How does a binder grip a surface where acids and bases sit almost side by side, with only small nonpolar patches between them? That was the problem here. A charge that suited one target residue could lie close to another that repelled it, and a greasy side chain had few places to rest. The target was RluF, a bacterial enzyme that converts uridine in RNA to pseudouridine, and the binder was an antibody Fv, a heavy-chain and a light-chain variable domain. Every structure and every verdict on binding in this talk was computed; none was measured at the bench.

The target sequence: MKERIQKILANEGIVSRRQAENLIKEGRIKVNGKEVILGMSISRRDLIEIDGKVVEISEGTNPLRVLM

The starting antibody, our first baseline: VH: QVQLVQSGGEVKKPGASVKVSCKASGYTFRRKYISWVRQAPGQGLEWMGWIVPRNGYTNYEQKFQGRVTMTTDTSTGTAYMELRSLTSDDTAVYYCARQNNKMIRLVTLQILDVWGQGTTVTVSS VL: DIQLTQSPDSLAVSLGERATINCKSSQSVYDSNQGKNYLAWYQQKPGQPPKLLIYWASTRFSGVPDRFSGSGSGTDFTLTISSLQAEDVAVYYCQQSLTNPFTFGGGTKVDIK

Folding the sequences together gives this model.
């Protein structure tokens, strides 16, 4: 499942959507080693880096695990 | 209690391979990363690489590229480091360490905050 | 790659006195975007794994006694043990995590005089 980068970072509590947009504009975010553009969608399984450092994110909620 | 428990020591001949395990407990395994660090007898610490359990991405130190394979089994919370084509220079204690990359107010920790007990690998003829 | 040079290689310090360990990096470990020096200090006692003491050059890790402090910026860093205790006999390593590969200093052995 793909989501916008800024949404992922905001939902993980790393930065706000506005802060994520600023990081993208400043060239501070890479996904799988490549700089990204505003509004780009990515998988939570992708490798996200901010300032050359790998970001901790979750895989999201698995509906089957919620029922347990 | 956050804990990393490693497999037992091994004796190997030159040219063989070794696979060291690192069982994590007390935290969400997929949330943190695992670095591997080795220490030859009487020597300092040498970083070998890290692995991201969530997606299997790795970063290896250049001298180990091509000889090392790091993997994880997220269902058991276990990380593995395999080193191939062993020589006597590979005799060392091998540590796994939890790498905490949490970002707080736009500042990343990027620290090795929990270490396994070490696994001694001896390579001799 | 960023190389770290520690000095001295070893030192002997009387109980209750100050021990000072230096670490110099071949390149700055300061991240201007995040405003931190990515320099950590580890303590290793014989037969044990390393233990994290200090990160971001000067921030004490949880549970580390107040007598351990870190200072410095850019390329020059210091670990200070303000009042050496018997349990502080160990080898101390600096480590940078600004860039891959992560690298360690060669270690400084601290003994009781």
């Amino acid at each position: 499942m793909k989501e916008r980068i800024q949404k992922i970072l905001a939902n993980e509590g790393i930065v706000s959507r506005r802060q994520a947009e600023n990081l993208i504009k400043e060239g501070r975010i890479k996904v799988n080693g490549k700089e990204v553009i505003l509004g780009m969608s990515i998988s939570r399984r992708d490798l996200i880096e901010i300032d050359g450092k790998v970001v901790e994110i979750s895989e999201g909620t698995n509906p089957l695990r919620v029922l347990m | 209690q956050v804990q990393l428990v490693q497999s037992g020591g091994e004796v190997k001949k030159p040219g063989a391979s070794v696979k060291v395990s690192c069982k994590a407990s007390g935290y969400t395994f997929r949330r943190k990363y695992i670095s591997w660090v080795r220490q030859a007898p009487g020597q300092g610490l040498e970083w070998m690489g890290w692995i991201v359990p969530r997606n299997g991405y790795t970063n290896y130190e250049q001298k180990f590229q091509g000889r090392v394979t790091m993997t994880t089994d997220t269902s058991t919370g276990t990380a593995y480091m395999e080193l191939r084509s062993l020589t006597s220079d590979d005799t060392a204690v091998y540590y796994c360490a939890r790498q905490n990359n949490k970002m707080i107010r736009l500042v990343t920790l990027q620290i090795l905050d929990v270490w396994g007990q070490g696994t001694t690998v001896t390579v001799s003829s | 790659d960023i190389q770290l040079t520690q000095s001295p290689d070893s030192l002997a310090v009387s109980l209750g006195e100050r021990a000072t360990i230096n670490c110099k990096s071949s390149q700055s470990v300061y991240d201007s975007n995040q405003g931190k020096n990515y320099l950590a200090w580890y303590q290793q006692k014989p037969g044990q794994p390393p233990k994290l003491l200090i990160y971001w050059a000067s921030t004490r890790f949880s549970g580390v006694p107040d007598r351990f402090s870190g200072s410095g910026s850019g390329t020059d860093f210091t670990l200070t043990i303000s009042s050496l205790q018997a349990e502080d006999v160990a080898v101390y390593y600096c480590q940078q995590s600004l860039t891959n590969p992560f690298t360690f200093g060669g270690g400084t052995k601290v003994d009781i005089k």

Residues are counted straight along each chain, not by an antibody numbering scheme. In the starting model, the heavy chain covered most of the site. Its first loop faced target Glu12, Glu56 and Glu59, its second reached target Asn32 and the stretch from Arg44 to Leu47, and its third ran along target Val54 and Glu56. The light chain worked around target Arg28, Asp51 and Lys53.

The first candidate carried two replacements, heavy-chain K32F and light-chain L98Q. Heavy-chain Lys32, in the first loop, lay against target Glu56 and formed a salt bridge with it. Light-chain Leu98, in the third loop, only grazed target Lys53. The predicted affinity flag was sharply down, so the baseline stood. The model gave no reliable placement for either new side chain. Phenylalanine cannot carry the positive charge that answered Glu56, which may have contributed, but the pair was not separated.

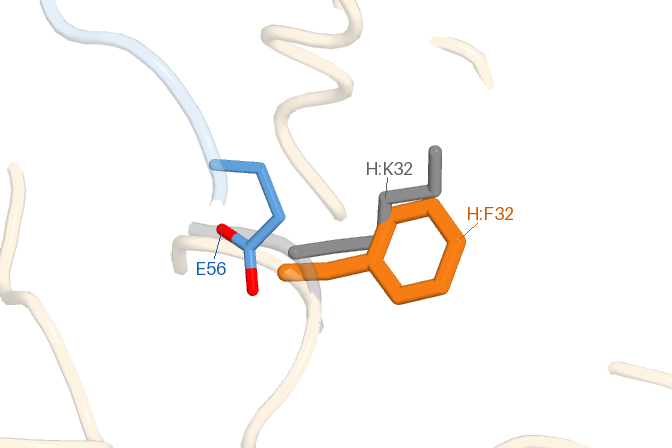
Heavy-chain K32F near target Glu56, with the old side chain in gray, the new one in orange and the target residue in blue. These views use one predicted model apiece and draw its polar contacts as dashes; the text counts only contacts that most of the models share.

Next came heavy-chain Y57Q with light-chain Y38W. Heavy-chain Tyr57, in the second loop, hydrogen-bonded to target Asn32 and rested on Asn32 and Leu47. Light-chain Tyr38, in the first loop, lay against target Lys53. Relative to the baseline, this candidate was predicted to associate with the target far more weakly, and neither replacement was kept. With no dependable pose, its new contacts could not be read. Glutamine is polar but has no aromatic ring, a possible cost beside Leu47.

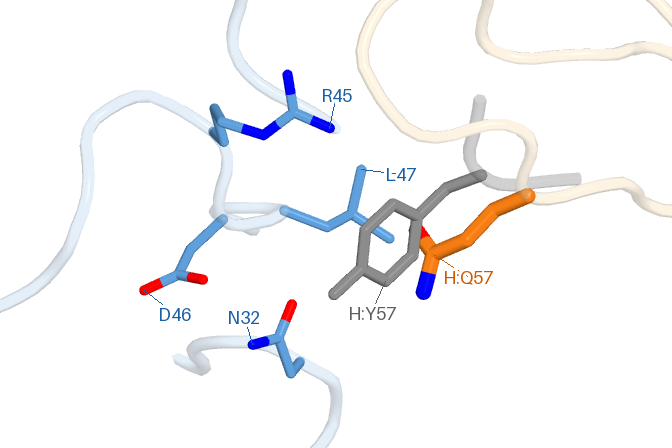
Heavy-chain Y57Q, with target residues Asn32, Arg45, Asp46 and Leu47.

The third candidate paired heavy-chain K32Y with heavy-chain Y57L. That put an aromatic residue where Lys32 had bridged target Glu56, and an aliphatic one where Tyr57 had bonded to Asn32 and covered Leu47. It behaved, in the prediction, as a badly compromised binder, and the baseline was unchanged. The model was again unsure where the new side chains sat. Tyrosine, like phenylalanine before it, lacks lysine's positive charge, and leucine cannot make a side-chain hydrogen bond. Either loss could have mattered.

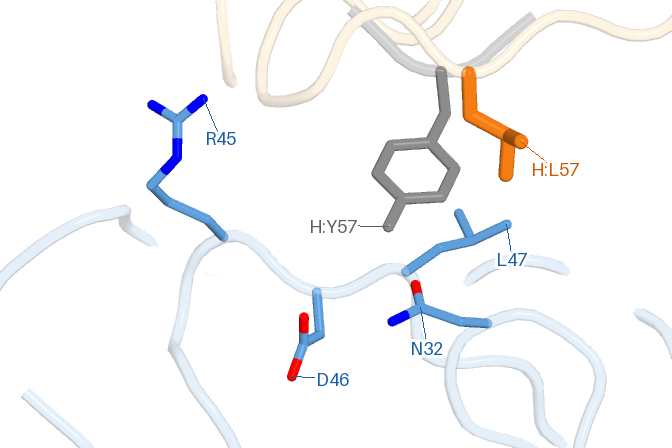
Heavy-chain Y57L, with target residues Asn32, Arg45, Asp46 and Leu47.

Then heavy-chain R31F was combined with light-chain D31S. The two positions share a number but sit on different chains. Heavy-chain Arg31 formed a salt bridge with target Glu12. Light-chain Asp31 formed one with target Lys53, although it also lay near the like-charged Asp51. For this candidate, we'd expect binding to be much weaker than the baseline's, so both original residues stayed. No trustworthy pose emerged. Both replacements removed a charge that had an opposite partner, which probably hurt, though their shares cannot be told apart.

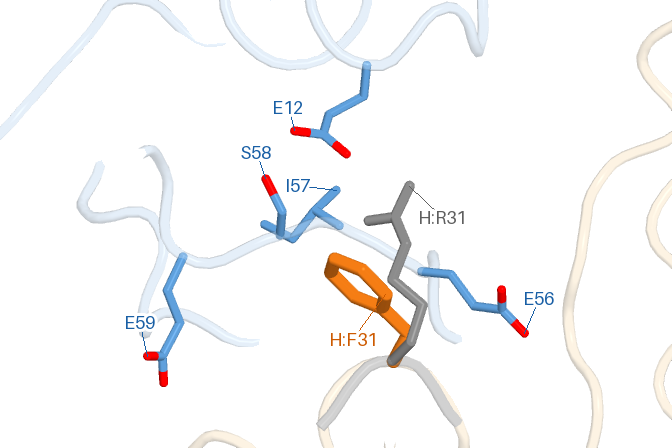
Heavy-chain R31F laid onto the earlier design's pose, with target residues Glu12, Glu56, Ile57, Ser58 and Glu59.

Heavy-chain R54L and light-chain D31Y followed. Heavy-chain Arg54, in the second loop, had a busy role: its side chain hydrogen-bonded to the backbone of target Arg44 and Asp46 and lay against Ile57 and Glu59. Light-chain Asp31 held its salt bridge to Lys53. The affinity flag was again predicted well down, and the baseline held. The interface could not be placed with confidence. Leucine might still touch Ile57, but it cannot replace arginine's hydrogen bonds, a plausible part of the loss.

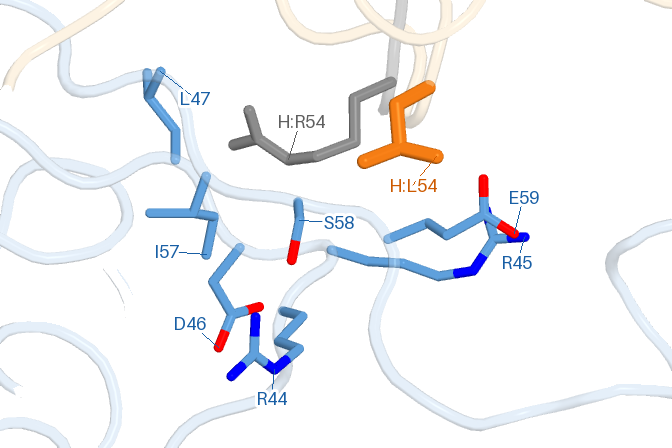
Heavy-chain R54L, with target residues Arg44, Arg45, Asp46, Leu47, Ile57, Ser58 and Glu59.

The next candidate joined heavy-chain Y57V to light-chain D31I. Tyr57 was the residue on target Asn32 and Leu47, and Asp31 the light-chain partner of Lys53. Relative to the baseline, the association was predicted to weaken greatly, and nothing was carried forward. The new side chains had no settled position. Valine is smaller than tyrosine and cannot hydrogen-bond through its side chain, while isoleucine has no charge to offer Lys53, so both sites probably lost something.

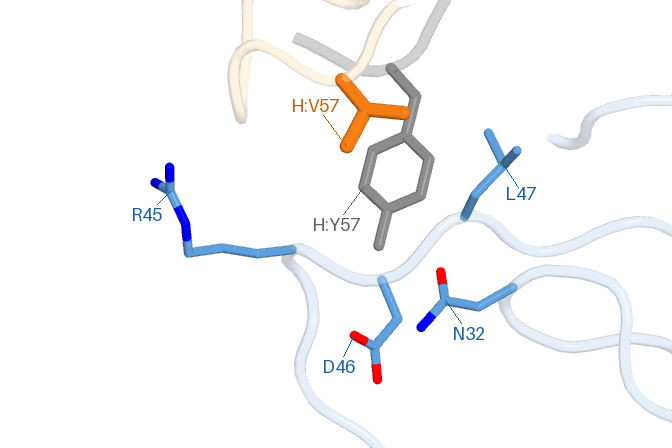
Heavy-chain Y57V, with target residues Asn32, Arg45, Asp46 and Leu47.

Heavy-chain R54M was then tried with heavy-chain L106F. Arg54 had its bonds to the backbone of target Arg44 and Asp46, and Leu106, in the long third loop, rested on target Val15. This one behaved as a severely compromised binder in the prediction, leaving the baseline as it was. Its contacts could not be assigned. Methionine is long and flexible but uncharged, so length alone did not seem to stand in for arginine. Why a larger nonpolar residue near Val15 might have hurt, if it did, was not clear.

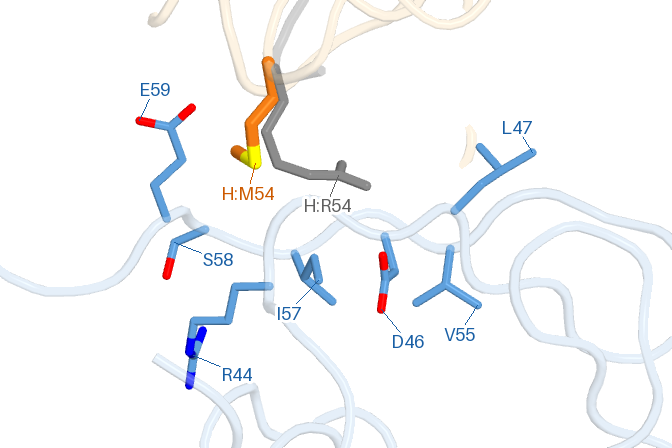
Heavy-chain R54M laid onto the earlier design's pose, with target residues Arg44, Asp46, Leu47, Val55, Ile57, Ser58 and Glu59.

A gentler-looking pair came next: heavy-chain R31K and heavy-chain N55T. Lysine kept the positive charge that faced target Glu12. Asn55, in the second loop, hydrogen-bonded through its side chain to the backbone of target Arg45 and lay against that residue. Even so, we'd expect binding to be far weaker than the baseline's, and the baseline remained. The model offered no firm pose. Since the charge at position 31 was preserved, charge loss cannot explain this result, and the contacts do not supply another reason.

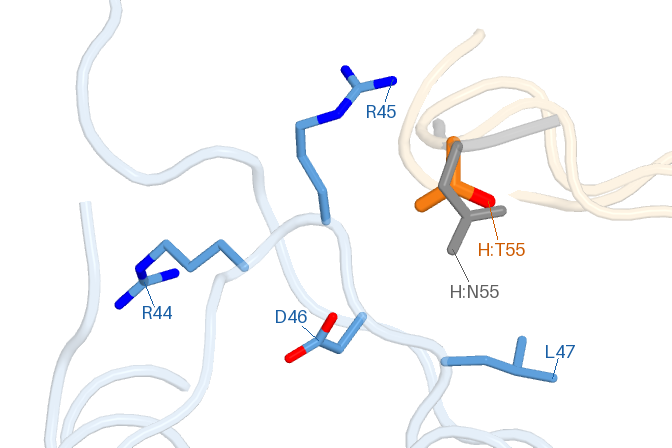
Heavy-chain N55T, with target residues Arg44, Arg45, Asp46 and Leu47.

Asn55 came up again as N55D, now beside L106I, both in the heavy chain. The first position had its contact with target Arg45, the second its contact with Val15. The predicted affinity flag dropped steeply, so neither replacement entered the baseline. On charge alone, an acid near Arg45 could have looked attractive, and isoleucine is as nonpolar as leucine. With the pose unresolved, the contacts did not explain the fall.

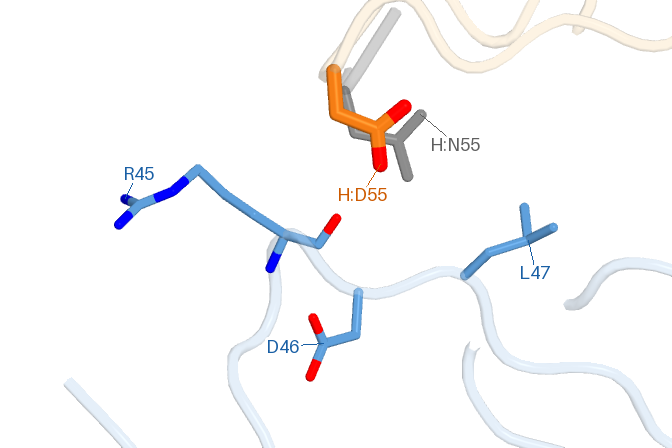
Heavy-chain N55D laid onto the earlier design's pose, with target residues Arg45, Asp46 and Leu47.

Heavy-chain R31G and N101V made up the next candidate. Arg31 bridged target Glu12. Asn101, in the third loop, hydrogen-bonded through its side chain to the backbone of Val54, bonded through its own backbone to Glu56, and lay against Glu56. Relative to the baseline, the predicted association was much weaker, and the baseline did not move. No clear placement came back. Glycine removed the charged side chain and valine the polar one, so the loss of either could have contributed.

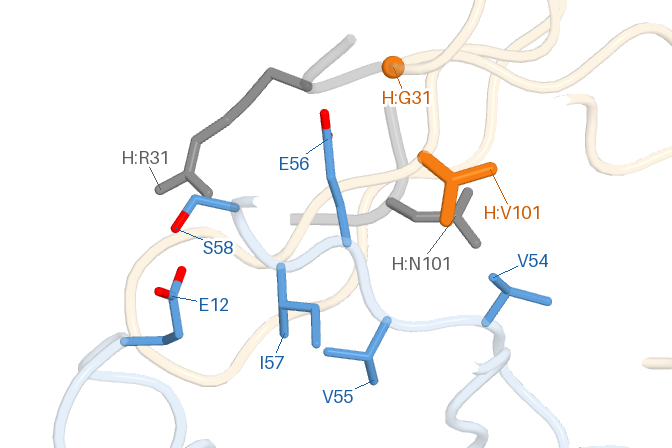
Heavy-chain N101V and R31G, with target residues Glu12, Val54, Val55, Glu56, Ile57 and Ser58.

Then the candidate with heavy-chain Y33R and light-chain N33D. Heavy-chain Tyr33, in the first loop, lay on target Val54 and hydrogen-bonded to the backbone of Val55 and Glu56. Light-chain Asn33 touched target Arg28 and Asp51 and hydrogen-bonded to Asp51. It behaved as a much poorer binder by prediction, and both original residues stayed. The modelled pose was too uncertain to interpret. Aspartate would bring a second negative charge toward Asp51, and arginine a charge toward nonpolar Val54; either is a likely penalty.

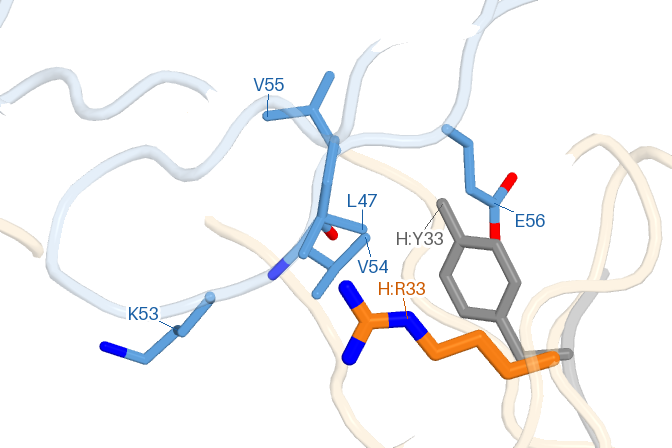
Heavy-chain Y33R laid onto the earlier design's pose, with target residues Leu47, Lys53, Val54, Val55 and Glu56.

Heavy-chain L106M went in with light-chain D31F. Leu106 had been resting on target Val15, and Asp31 had been paired with Lys53. We'd expect binding well below the baseline's, so the baseline was retained. Neither new side chain was confidently located. Methionine stayed nonpolar, whereas phenylalanine gave up the negative charge opposite Lys53; that loss is the easier one to rationalize, though not proven to be the cause.

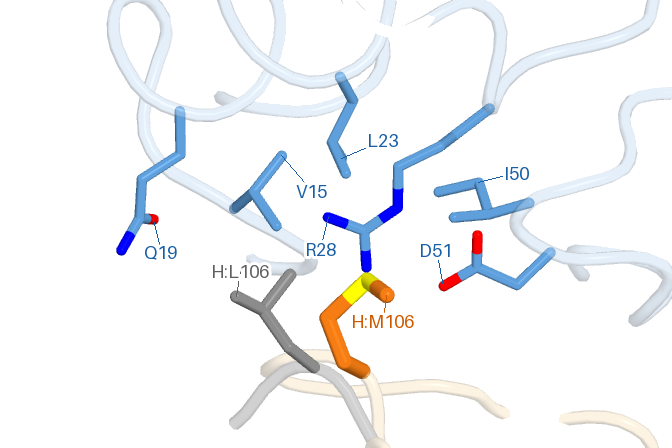
Heavy-chain L106M, with target residues Val15, Gln19, Leu23, Arg28, Ile50 and Asp51.

Light-chain D31L was next, with heavy-chain K102S. Lys102, in the third loop, met target Glu56 through a backbone hydrogen bond, and Asp31 had its salt bridge to Lys53. The affinity flag was predicted far down, and the baseline was kept. This time the interface could be read. Ser102 kept the backbone bond and added a side-chain hydrogen bond to Glu56, while Leu31 lay against Lys53. Elsewhere, Tyr33 lost its bond to the backbone of Val55, and Asn101 lost its bond to that of Val54. Trading the salt bridge for a nonpolar contact was probably a poor exchange.

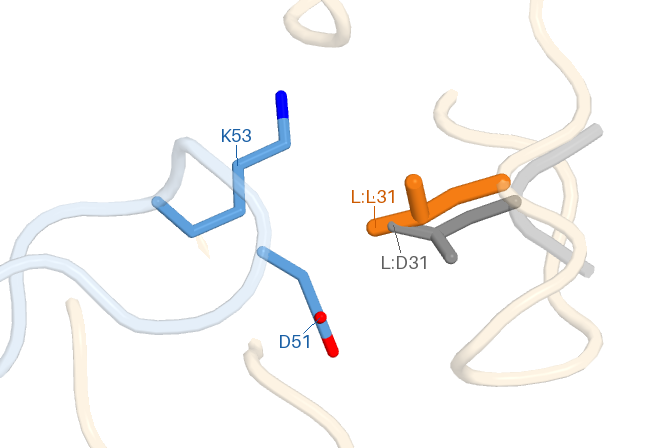
Light-chain D31L, with target residues Asp51 and Lys53.

Heavy-chain R54G and Q99E formed the following candidate. Arg54 made its usual contacts with target Arg44, Asp46, Ile57 and Glu59; Gln99, in the third loop, hardly met Glu56. Relative to the baseline, the association was predicted to be drastically weakened, and neither replacement was adopted. A confident pose was missing once more. Glycine has no side chain to do arginine's work, and glutamate adds negative charge near an acid, so both changes were plausibly unfavorable.

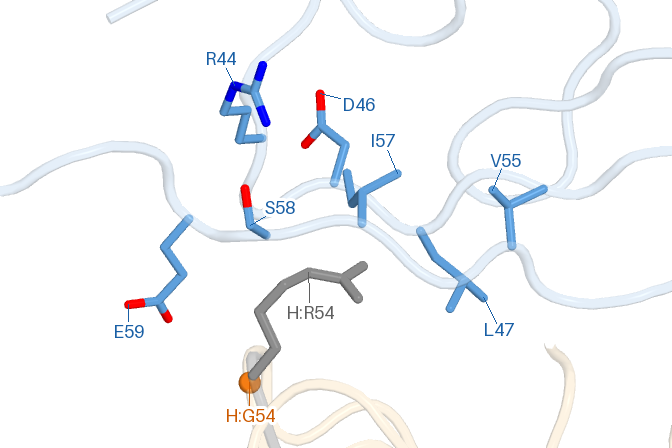
Heavy-chain R54G laid onto the earlier design's pose, with target residues Arg44, Asp46, Leu47, Val55, Ile57, Ser58 and Glu59.

The next replacements, heavy-chain R105N and T108I, were both in the third loop. Arg105 had no steady contact with the target, while Thr108 lay against Lys53. This candidate behaved as an improved binder in the prediction, by a plain margin, and both replacements joined the baseline. Asn105 still had no steady contact, and Ile108 still lay on Lys53; light-chain Gln34 lost its own contact with that lysine. Isoleucine's larger nonpolar surface may have helped, but the contacts do not settle which replacement mattered.

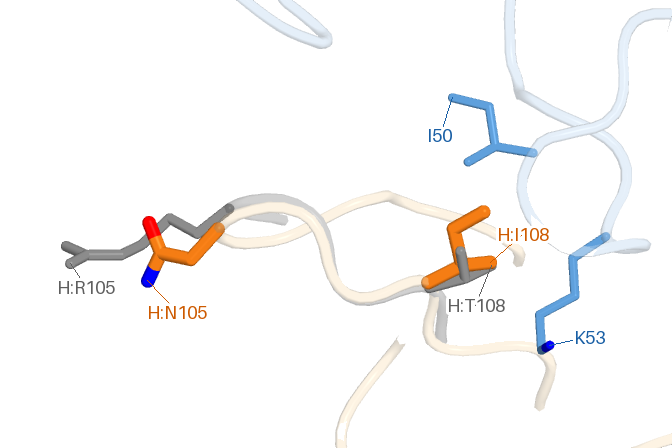
Heavy-chain T108I and R105N, with target residues Ile50 and Lys53.

On that new baseline, heavy-chain R54S was combined with light-chain N33G. Arg54 now also hydrogen-bonded to the backbone of Ile57, and Asn33 added a backbone bond to Arg28 alongside its side-chain bond to Asp51. We'd expect binding to be far weaker than the updated baseline's, which therefore stood. The model lost its confident pose. Serine is polar but short and uncharged, and glycine has no side chain for Asp51, so each probably gave up useful contact.

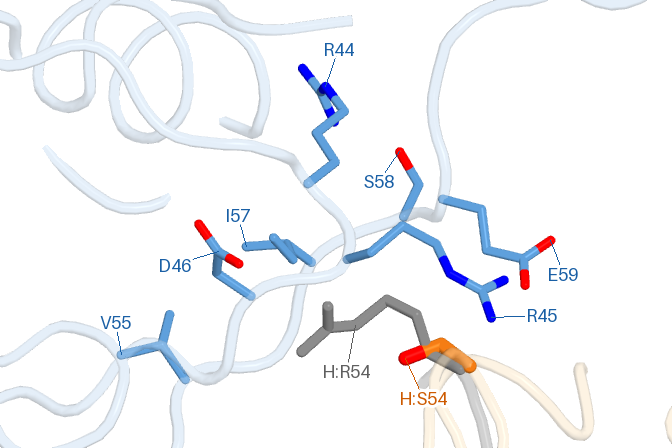
Heavy-chain R54S laid onto the earlier design's pose, with target residues Arg44, Arg45, Asp46, Val55, Ile57, Ser58 and Glu59.

Position 33 then changed on both chains: Y33I in the heavy chain, N33H in the light. Tyr33 lay on target Val54 and hydrogen-bonded to the backbone of Val54, Val55 and Glu56. Asn33 touched Arg28 and Asp51, with hydrogen bonds to both. The predicted affinity flag was strongly up, and both replacements were carried forward. Ile33 kept the contact with Val54 but lost the hydrogen bonds; His33 kept the side-chain bond to Asp51 and lost the backbone bond to Arg28. A nonpolar match to Val54 may have helped, though fewer listed bonds do not explain so large a gain.

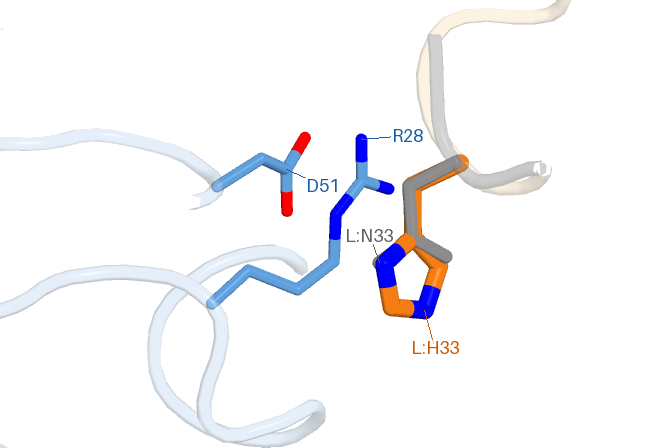
Light-chain N33H, with target residues Arg28 and Asp51.

The last candidate brought heavy-chain N55Y and N100E. Asn55 hydrogen-bonded to the backbone of target Arg45 and Asp46 and lay on Arg45; Asn100, in the third loop, scarcely reached Glu56. Relative to the newest baseline, the association was predicted to be far weaker, and both replacements were left out. Tyr55 still lay on Arg45 but bonded to the backbone of Arg44 instead, while Arg54 lost its bond to Asp46 and its contact with Ile57. Glu100 sat near Glu56, where repulsion between like charges was a likely cost.

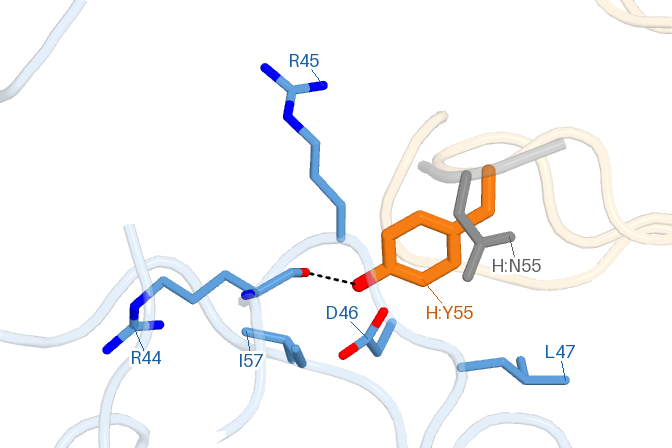
Heavy-chain N55Y, with target residues Arg44, Arg45, Asp46, Leu47 and Ile57.

The overall best was therefore the baseline carrying heavy-chain Y33I, R105N and T108I with light-chain N33H, predicted to bind far better than the starting antibody: VH: QVQLVQSGGEVKKPGASVKVSCKASGYTFRRKIISWVRQAPGQGLEWMGWIVPRNGYTNYEQKFQGRVTMTTDTSTGTAYMELRSLTSDDTAVYYCARQNNKMINLVILQILDVWGQGTTVTVSS VL: DIQLTQSPDSLAVSLGERATINCKSSQSVYDSHQGKNYLAWYQQKPGQPPKLLIYWASTRFSGVPDRFSGSGSGTDFTLTISSLQAEDVAVYYCQQSLTNPFTFGGGTKVDIK

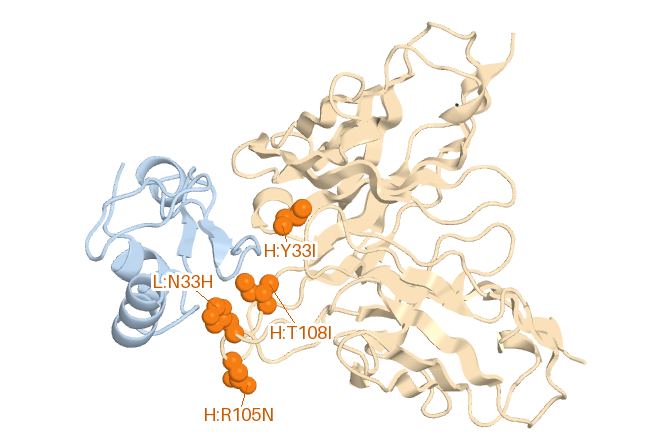
The whole final complex, target in pale blue and binder in pale orange, with the side chains that differ from the start as orange spheres.

So what did this target want from a binder? Every candidate changed two residues at once, so these lessons are what the predictions favor, not isolated effects. In the heavy chain, they favor a positive side chain at 32, facing target Glu56, and arginine at 54, where leucine, methionine, glycine and serine all appeared in losing pairs. Arginine also looks preferable at 31, opposite Glu12; even lysine was in a losing pair. Tyrosine at 57 suits Asn32 and Leu47, and asparagine at 55 suits the backbone around Arg45.

At heavy-chain 33, the predictions favor a nonpolar side chain against Val54, with isoleucine in a winning pair and arginine in a losing one. Isoleucine at 108 is a reasonable choice over Lys53, and leucine at 106 is best left alone beside Val15, though no clear reason emerged. In the light chain, an acid at 31 fits Lys53, since all five uncharged replacements came in losing pairs. At light-chain 33, a side chain able to hydrogen-bond with Asp51 without adding negative charge looks best, and histidine did that in the best design.

What to avoid follows from the same chemistry: extra acids near Glu56 or Asp51, and uncharged residues where a salt bridge already stands. Contacts such as those of heavy-chain Arg30 and Trp50 were never varied, so their importance remains open.